# Designing a minibinder for a helix-turn-helix protein

A site made of both helices and loops poses a mixed chemical problem: a binder must cover nonpolar side chains while compensating polar groups for the water they lose. Here that site belongs to a helix-turn-helix domain protein from Pseudanabaena sp. PCC 7367.

Target sequence: MISGPQSRAARGLLGISQMELAKAAGVSERAIVKFEAGKKKTQASTKMVIRMALESMGVEFIGDRGLQLKAGSDPESSP

Starting minibinder, 69 residues: MTNEEFFERVMRATGADRARARFYRYLFRTMLRPYRGLPVAEIRRLFLEIVLNDVANPEEPDPAPEFAQ

In silico complex, binder last:
């Protein structure tokens, strides 16, 4: 299941805020903030929707700790 | 059994209120669509395990306002 540090790293790869992730995942921004801060246990349902939102935006979770942008998603293109 | 009958049975068995049931329906539907070729039986099993884990950990998931009631 996704961890707080993984969520933070994935947001960095995508260049999105906690609010933007919250909207995509269908949870409150407070839920994202608490999850990434590690102050309370986060329910499995919350972790799953966060993971699926990040995956839908192009993050791929590799093994336990790996992250990368999805194949065929290439935001690095510059003119 | 249809996915809707399965979902309703899980909600009834776990005592989810309306707001939580809406959030779980969103979760389940999301798992069914983009979850790459997994058999439906495996998706159902994963969904049930998630809901049961939530029951064992009573912290509220804090869903977005449109799921809260």
């Amino acid at each position: 299941m996704i961890s707080g540090p993984q969520s933070r790293a994935a947001r960095g790869l995508l260049g999105i805020s906690q609010m933007e992730l919250a909207k995509a995942a269908g949870v409150s921004e407070r839920a994202i903030v608490k999850f990434e801060a590690g102050k309370k246990k986060t329910q499995a349902s919350t972790k799953m929707v966060i993971r699926m939102a990040l995956e839908s935006m192009g993050v791929e979770f590799i093994g336990d700790r790996g992250l990368q942008l999805k194949a065929g998603s290439d935001p690095e293109s510059s003119p | 059994m249809t996915n809707e009958e399965f979902f309703e049975r899980v909600m009834r068995a776990t005592g989810a209120d309306r707001a939580r049931a809406r959030f779980y329906r969103y979760l389940f539907r999301t798992m069914l669509r983009p979850y790459r070729g997994l058999p439906v039986a495996e998706i159902r099993r994963l969904f049930l395990e998630i809901v049961l884990n939530d029951v064992a950990n009573p912290e509220e998931p804090d869903p977005a306002p449109e799921f809260a009631q």

All structures and binding effects described here are computed predictions, not measurements. Each variant is compared with the baseline, the best design so far, and only improvements are carried forward. Residues belong to the binder unless marked as the target's.

## 1. Y26M

Y26, in helix 2, hydrogen-bonds to the backbone of target A24 and A25 and rests against target A25, G26 and V49. In which direction does Y26M shift affinity?

Downward; affinity likely drops. M26 touches only target V49, and a new contact between M31 and target M48 does not compensate. Tyrosine's ring and hydroxyl probably suit this mix of nonpolar surface and exposed backbone.

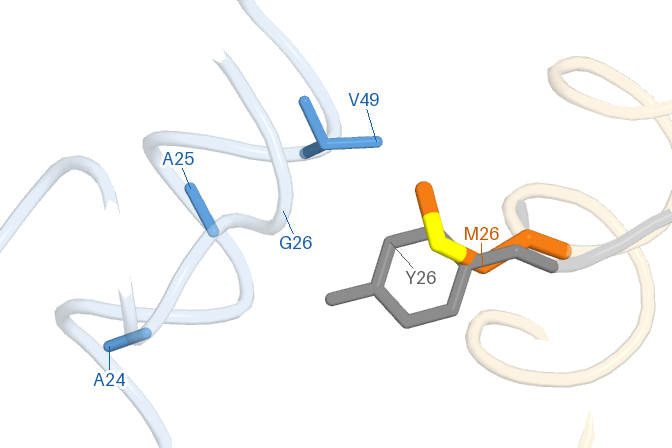
Y26M beside target A24, A25, G26 and V49, with the old side chain gray, the new one orange and target residues blue. In every panel, a dashed line is a polar contact in that particular model; the text counts only contacts that most of the models share.

## 2. P34Q

P34, further along helix 2, has no consistent contact with the target. How does P34Q change affinity?

It probably raises it, and Q34 joins the baseline. Glutamine lies against target M52 and hydrogen-bonds to that residue's backbone and to target E55. Its long polar side chain seems to reach partners that proline cannot.

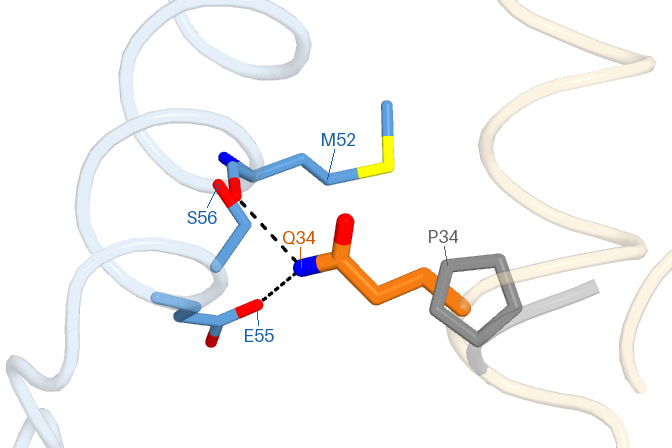
P34Q with target M52, E55 and S56.

## 3. Q34T

Q34 now engages target M52 and E55. How is the thermodynamic favourability of binding affected by Q34T?

It is predicted to be about the same, so Q34 stays. Threonine still touches target M52 but makes neither hydrogen bond. The earlier gain may therefore owe more to covering that methionine, or to removing proline from a helix, than to those bonds.

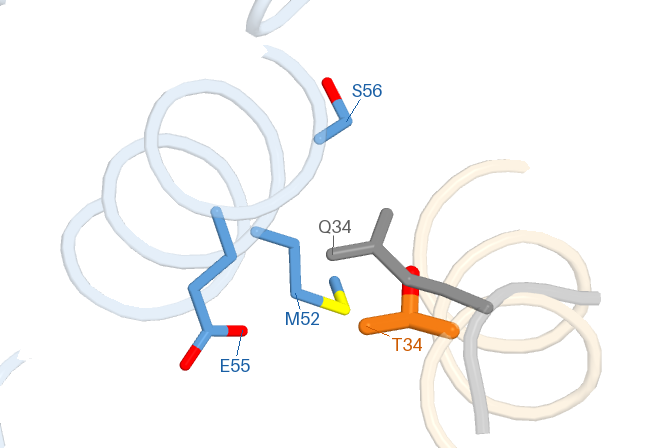
Q34T with target M52, E55 and S56.

## 4. F67I

F67, in the binder's closing loop, leans on target G26. Which way does F67I move affinity?

Neither way; affinity is likely unchanged. Isoleucine only grazes the glycine, suggesting that the ring's contact contributes little.

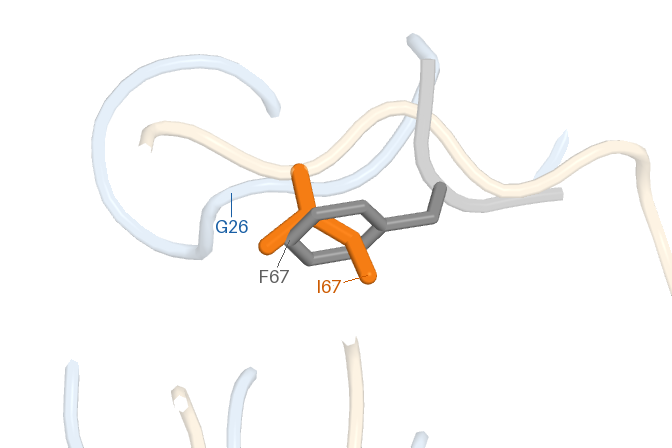
F67I near target G26, with the old binder laid onto the new pose.

## 5. D54S

D54, in helix 3, touches target Q43 and hydrogen-bonds to it through its own backbone. Its side chain bonds to the backbone of target A44 and S45 and to the serine's hydroxyl. What does D54S do to affinity?

It probably lowers it. Serine keeps the side-chain bonds, but the backbone bond to target Q43 disappears, as does N53's contact with target A44. Target A44 and S45 begin a helix, where exposed amide groups tend to favor a negative partner, so losing the charge may matter.

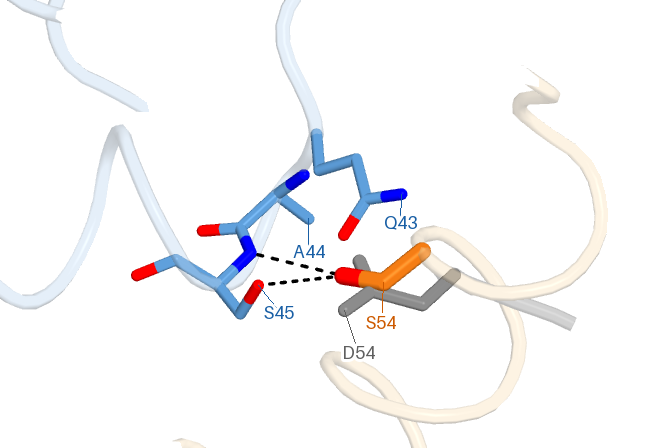
D54S with target Q43, A44 and S45.

## 6. E59D

In the baseline, loop residue E59 touches target K41 and hydrogen-bonds to its backbone. Does E59D alter how favourable binding is?

The prediction is essentially unaffected. Aspartate merely brushes target K40, K41 and Q43. The lost bond appears dispensable, perhaps because either acid keeps a negative charge near the lysines.

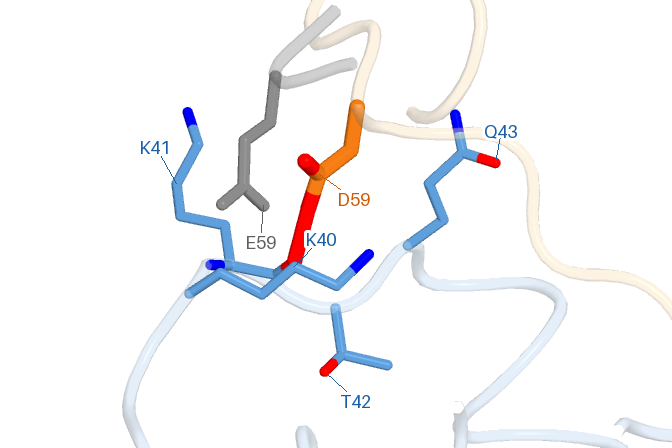
E59D with target K40, K41, T42 and Q43.

## 7. Y26D

Y26 lies against target A25, G26 and V49 and bonds to the alanine's backbone. Can you predict the direction in which Y26D shifts affinity?

Downward; affinity likely falls. Aspartate makes no lasting contact, although L27 now reaches target M52 and Y35 reaches target E55. As with methionine, the likely cost is the loss of tyrosine's broad packing and hydrogen bonding.

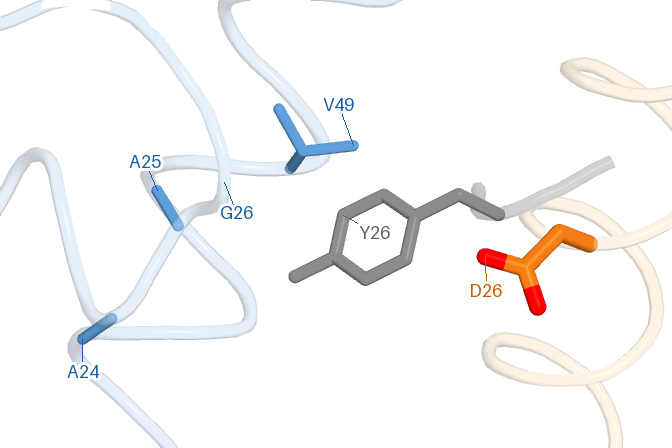
Y26D with target A24, A25, G26 and V49.

## 8. F67M

F67 still rests on target G26. How does F67M change affinity?

It probably leaves it unchanged. Methionine finds no stable partner on the target, which strengthens the inference that this position is peripheral.

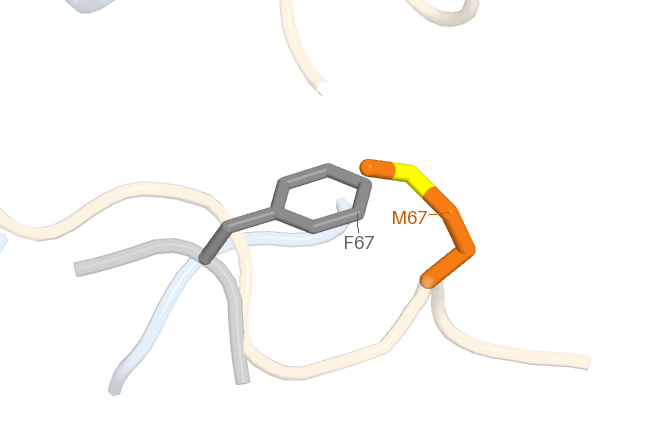
F67M, with the old binder laid onto the new pose and no target residue close enough to draw.

## 9. P63F

Loop residue P63 makes no sustained target contact. How does the favourability of binding respond to P63F?

It is predicted to go up, and F63 enters the baseline. Phenylalanine only skims target G26, V27 and S28, while neighbouring D62 gains contact with target T46. Replacing proline may let the loop settle differently, but these light contacts do not fully explain the gain.

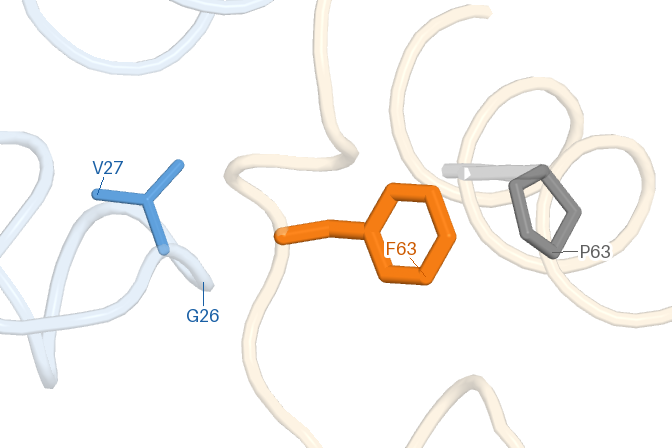
P63F near target G26 and V27, with the old binder laid onto the new pose.

## 10. D62E

D62, in the loop, shares a backbone-to-backbone hydrogen bond with target S28, touches target A31 and T46, and hydrogen-bonds to that threonine. In which direction does D62E shift affinity?

Upward; affinity likely rises, and E62 is kept. Glutamate preserves those interactions, adds contact with target T42 and Q43, and bonds to the latter's backbone. N57 also gains a bond to target K41. One extra methylene apparently lets the same charge bridge more of the site.

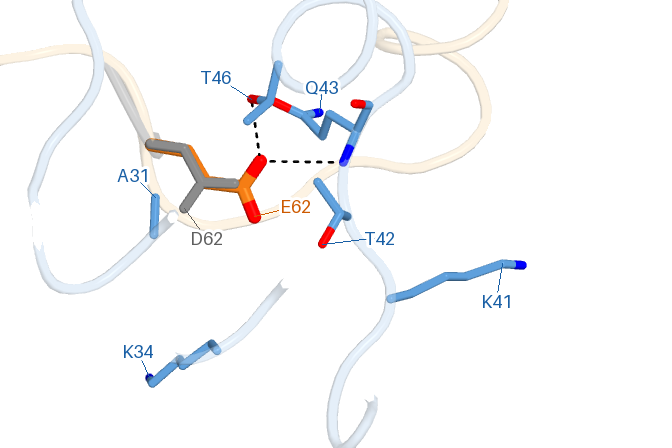
D62E with target A31, K34, K41, T42, Q43 and T46.

## 11. N53S

N53, in helix 3, sits against target A44. What does N53S do to affinity?

It probably leaves it about the same. The smaller serine scarcely reaches the alanine, so this contact seems to carry little weight.

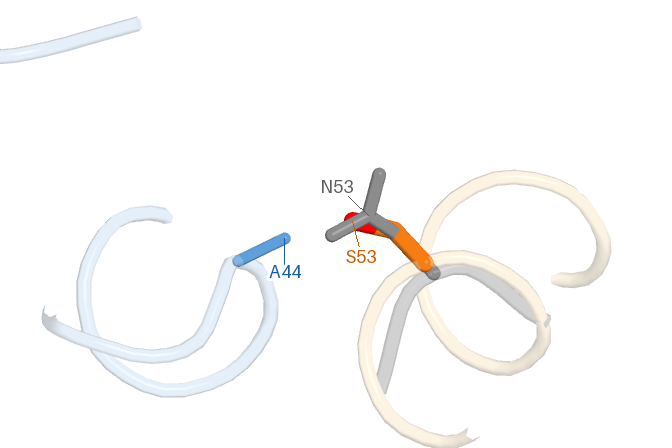
N53S with target A44.

## 12. E60K

Loop residue E60 has no regular contact with the target. How is the thermodynamic favourability of binding affected by E60K?

It is predicted to go down sharply. Lysine has no steady partner either, but N57 loses its bond to target K41, and E62 loses its bonds to target Q43 and T46. Added contacts from F23 and Y24 do not compensate. Reversing the charge near the target's lysine-rich loop may cause repulsion that unsettles these bonds.

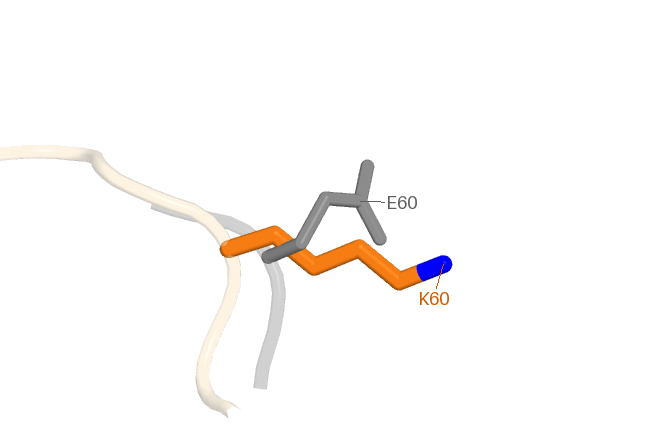
E60K, with no target residue close enough to draw.

## 13. N57A

N57, in the loop, hydrogen-bonds to target K41 through its side chain and to target Q43 through its backbone. Which way does N57A move affinity?

Downward; affinity likely drops. Alanine keeps only the backbone bond. E62 loses its bonds to target Q43 and T46, and A64 stops packing against target G26, although F67 gains target A22 and K23. Asparagine may help hold the whole loop in position.

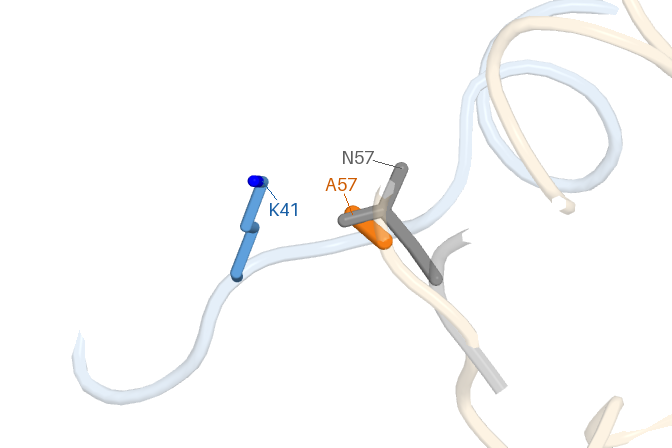
N57A with target K41.

## 14. Y24I

Y24, in helix 2, only grazes target S45 in the baseline. How does Y24I change affinity?

It probably makes little difference. Isoleucine grazes the same serine, and E62 gains a backbone bond to target S28. The bonds from Q34 to target E55 and from N57 to target K41 vanish, suggesting that neither is essential.

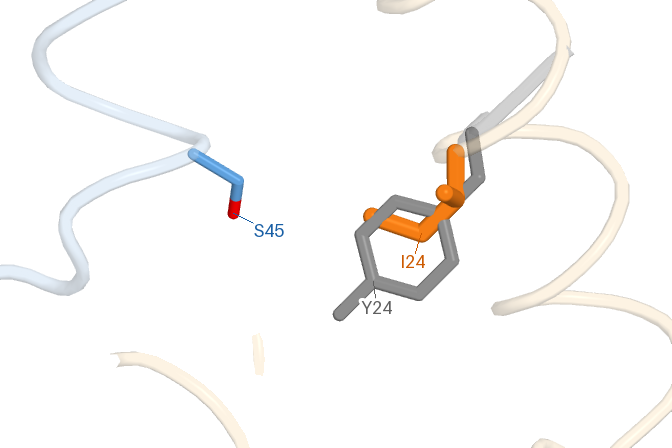
Y24I with target S45.

## 15. A64Q

Loop residue A64 nestles against target G26 and V27, forming a backbone-to-backbone hydrogen bond with the glycine. What happens to the favourability of binding with A64Q?

It is predicted to go down. Glutamine keeps the bond, but its packing shifts to target V27 and S28. Despite some new contacts elsewhere, E62 loses its bonds to target Q43 and T46, and N57 its bond to target K41. The bulkier side chain probably displaces the loop.

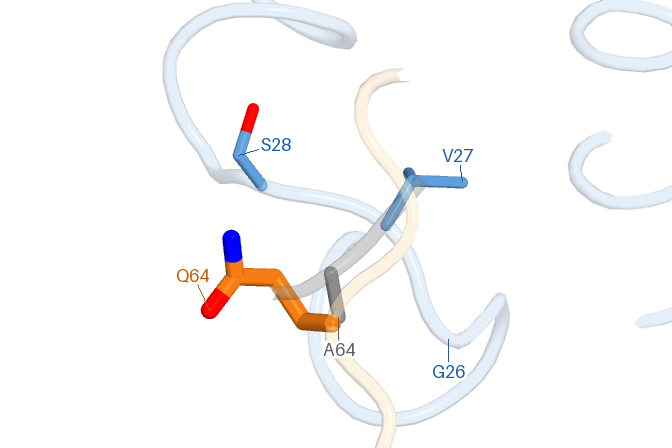
A64Q with target G26, V27 and S28.

## 16. D54Q

D54 caps the start of a target helix, bonding to target Q43, A44 and S45. In which direction does D54Q shift affinity?

Steeply downward, the prediction says. Glutamine touches and bonds to target Q43 but abandons target A44 and S45. N57 loses both its target bonds, while E60 gains a backbone bond to target Q43. A longer, neutral side chain seems to fit the cap in neither shape nor charge.

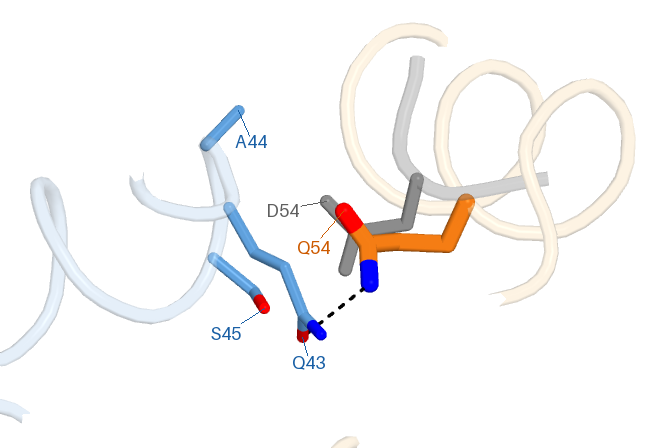
D54Q with target Q43, A44 and S45.

## 17. D54N

D54 holds target Q43, A44 and S45, and asparagine is its neutral counterpart. How does D54N change affinity?

It probably lowers it greatly. Asparagine retains the bonds to target A44 and S45 but loses the backbone bond to target Q43, while F23 and E59 gain contacts. All three neutral replacements fare worse, pointing to charge as the likely requirement. The contacts do not explain why serine costs less than asparagine.

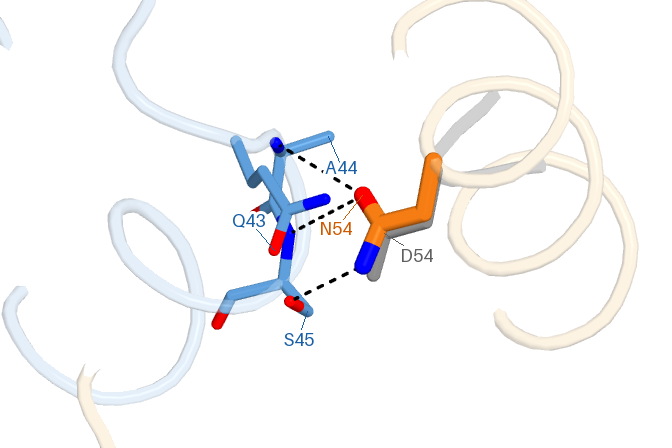
D54N with target Q43, A44 and S45.

## What this target wants from a binder

The best design combines P34Q, D62E and P63F. It is predicted to bind far better than the starting design, with a confidently modelled interface.

Final sequence: MTNEEFFERVMRATGADRARARFYRYLFRTMLRQYRGLPVAEIRRLFLEIVLNDVANPEEPEFAPEFAQ

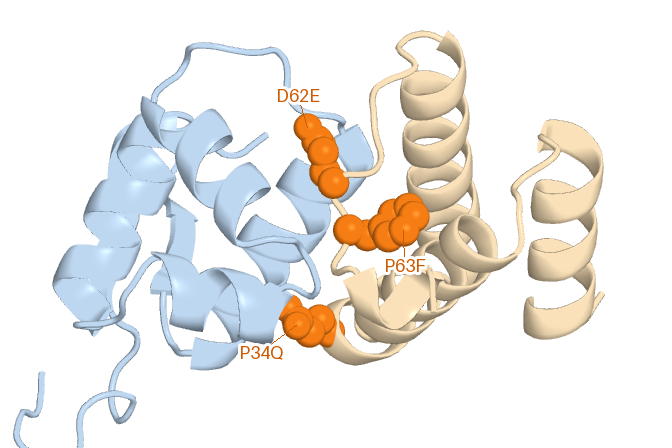
The final complex, with the target pale blue, the binder pale orange and side chains that differ from the start as orange spheres.

The predictions favor aspartate at position 54 to cap the target helix, tyrosine at 26 to combine packing with bonds to the target backbone, and glutamate at 62 to reach target Q43 and T46. Nonpolar F23, L27, M31 and I50 cover the target helix from A44 to M52, though no variant tests them. At 34, glutamine or threonine against target M52 is preferred to proline.

In the loop, the predictions favor asparagine at 57, an acid at 60, phenylalanine over proline at 63 and a small residue at 64. Positions 24, 53, 59 and 67 tolerate the substitutions tried. The changes to avoid, by these predictions, are neutralising D54, removing the ring at 26, trimming N57, crowding position 64 and putting a positive charge at 60, even though that side chain makes no steady contact with the target.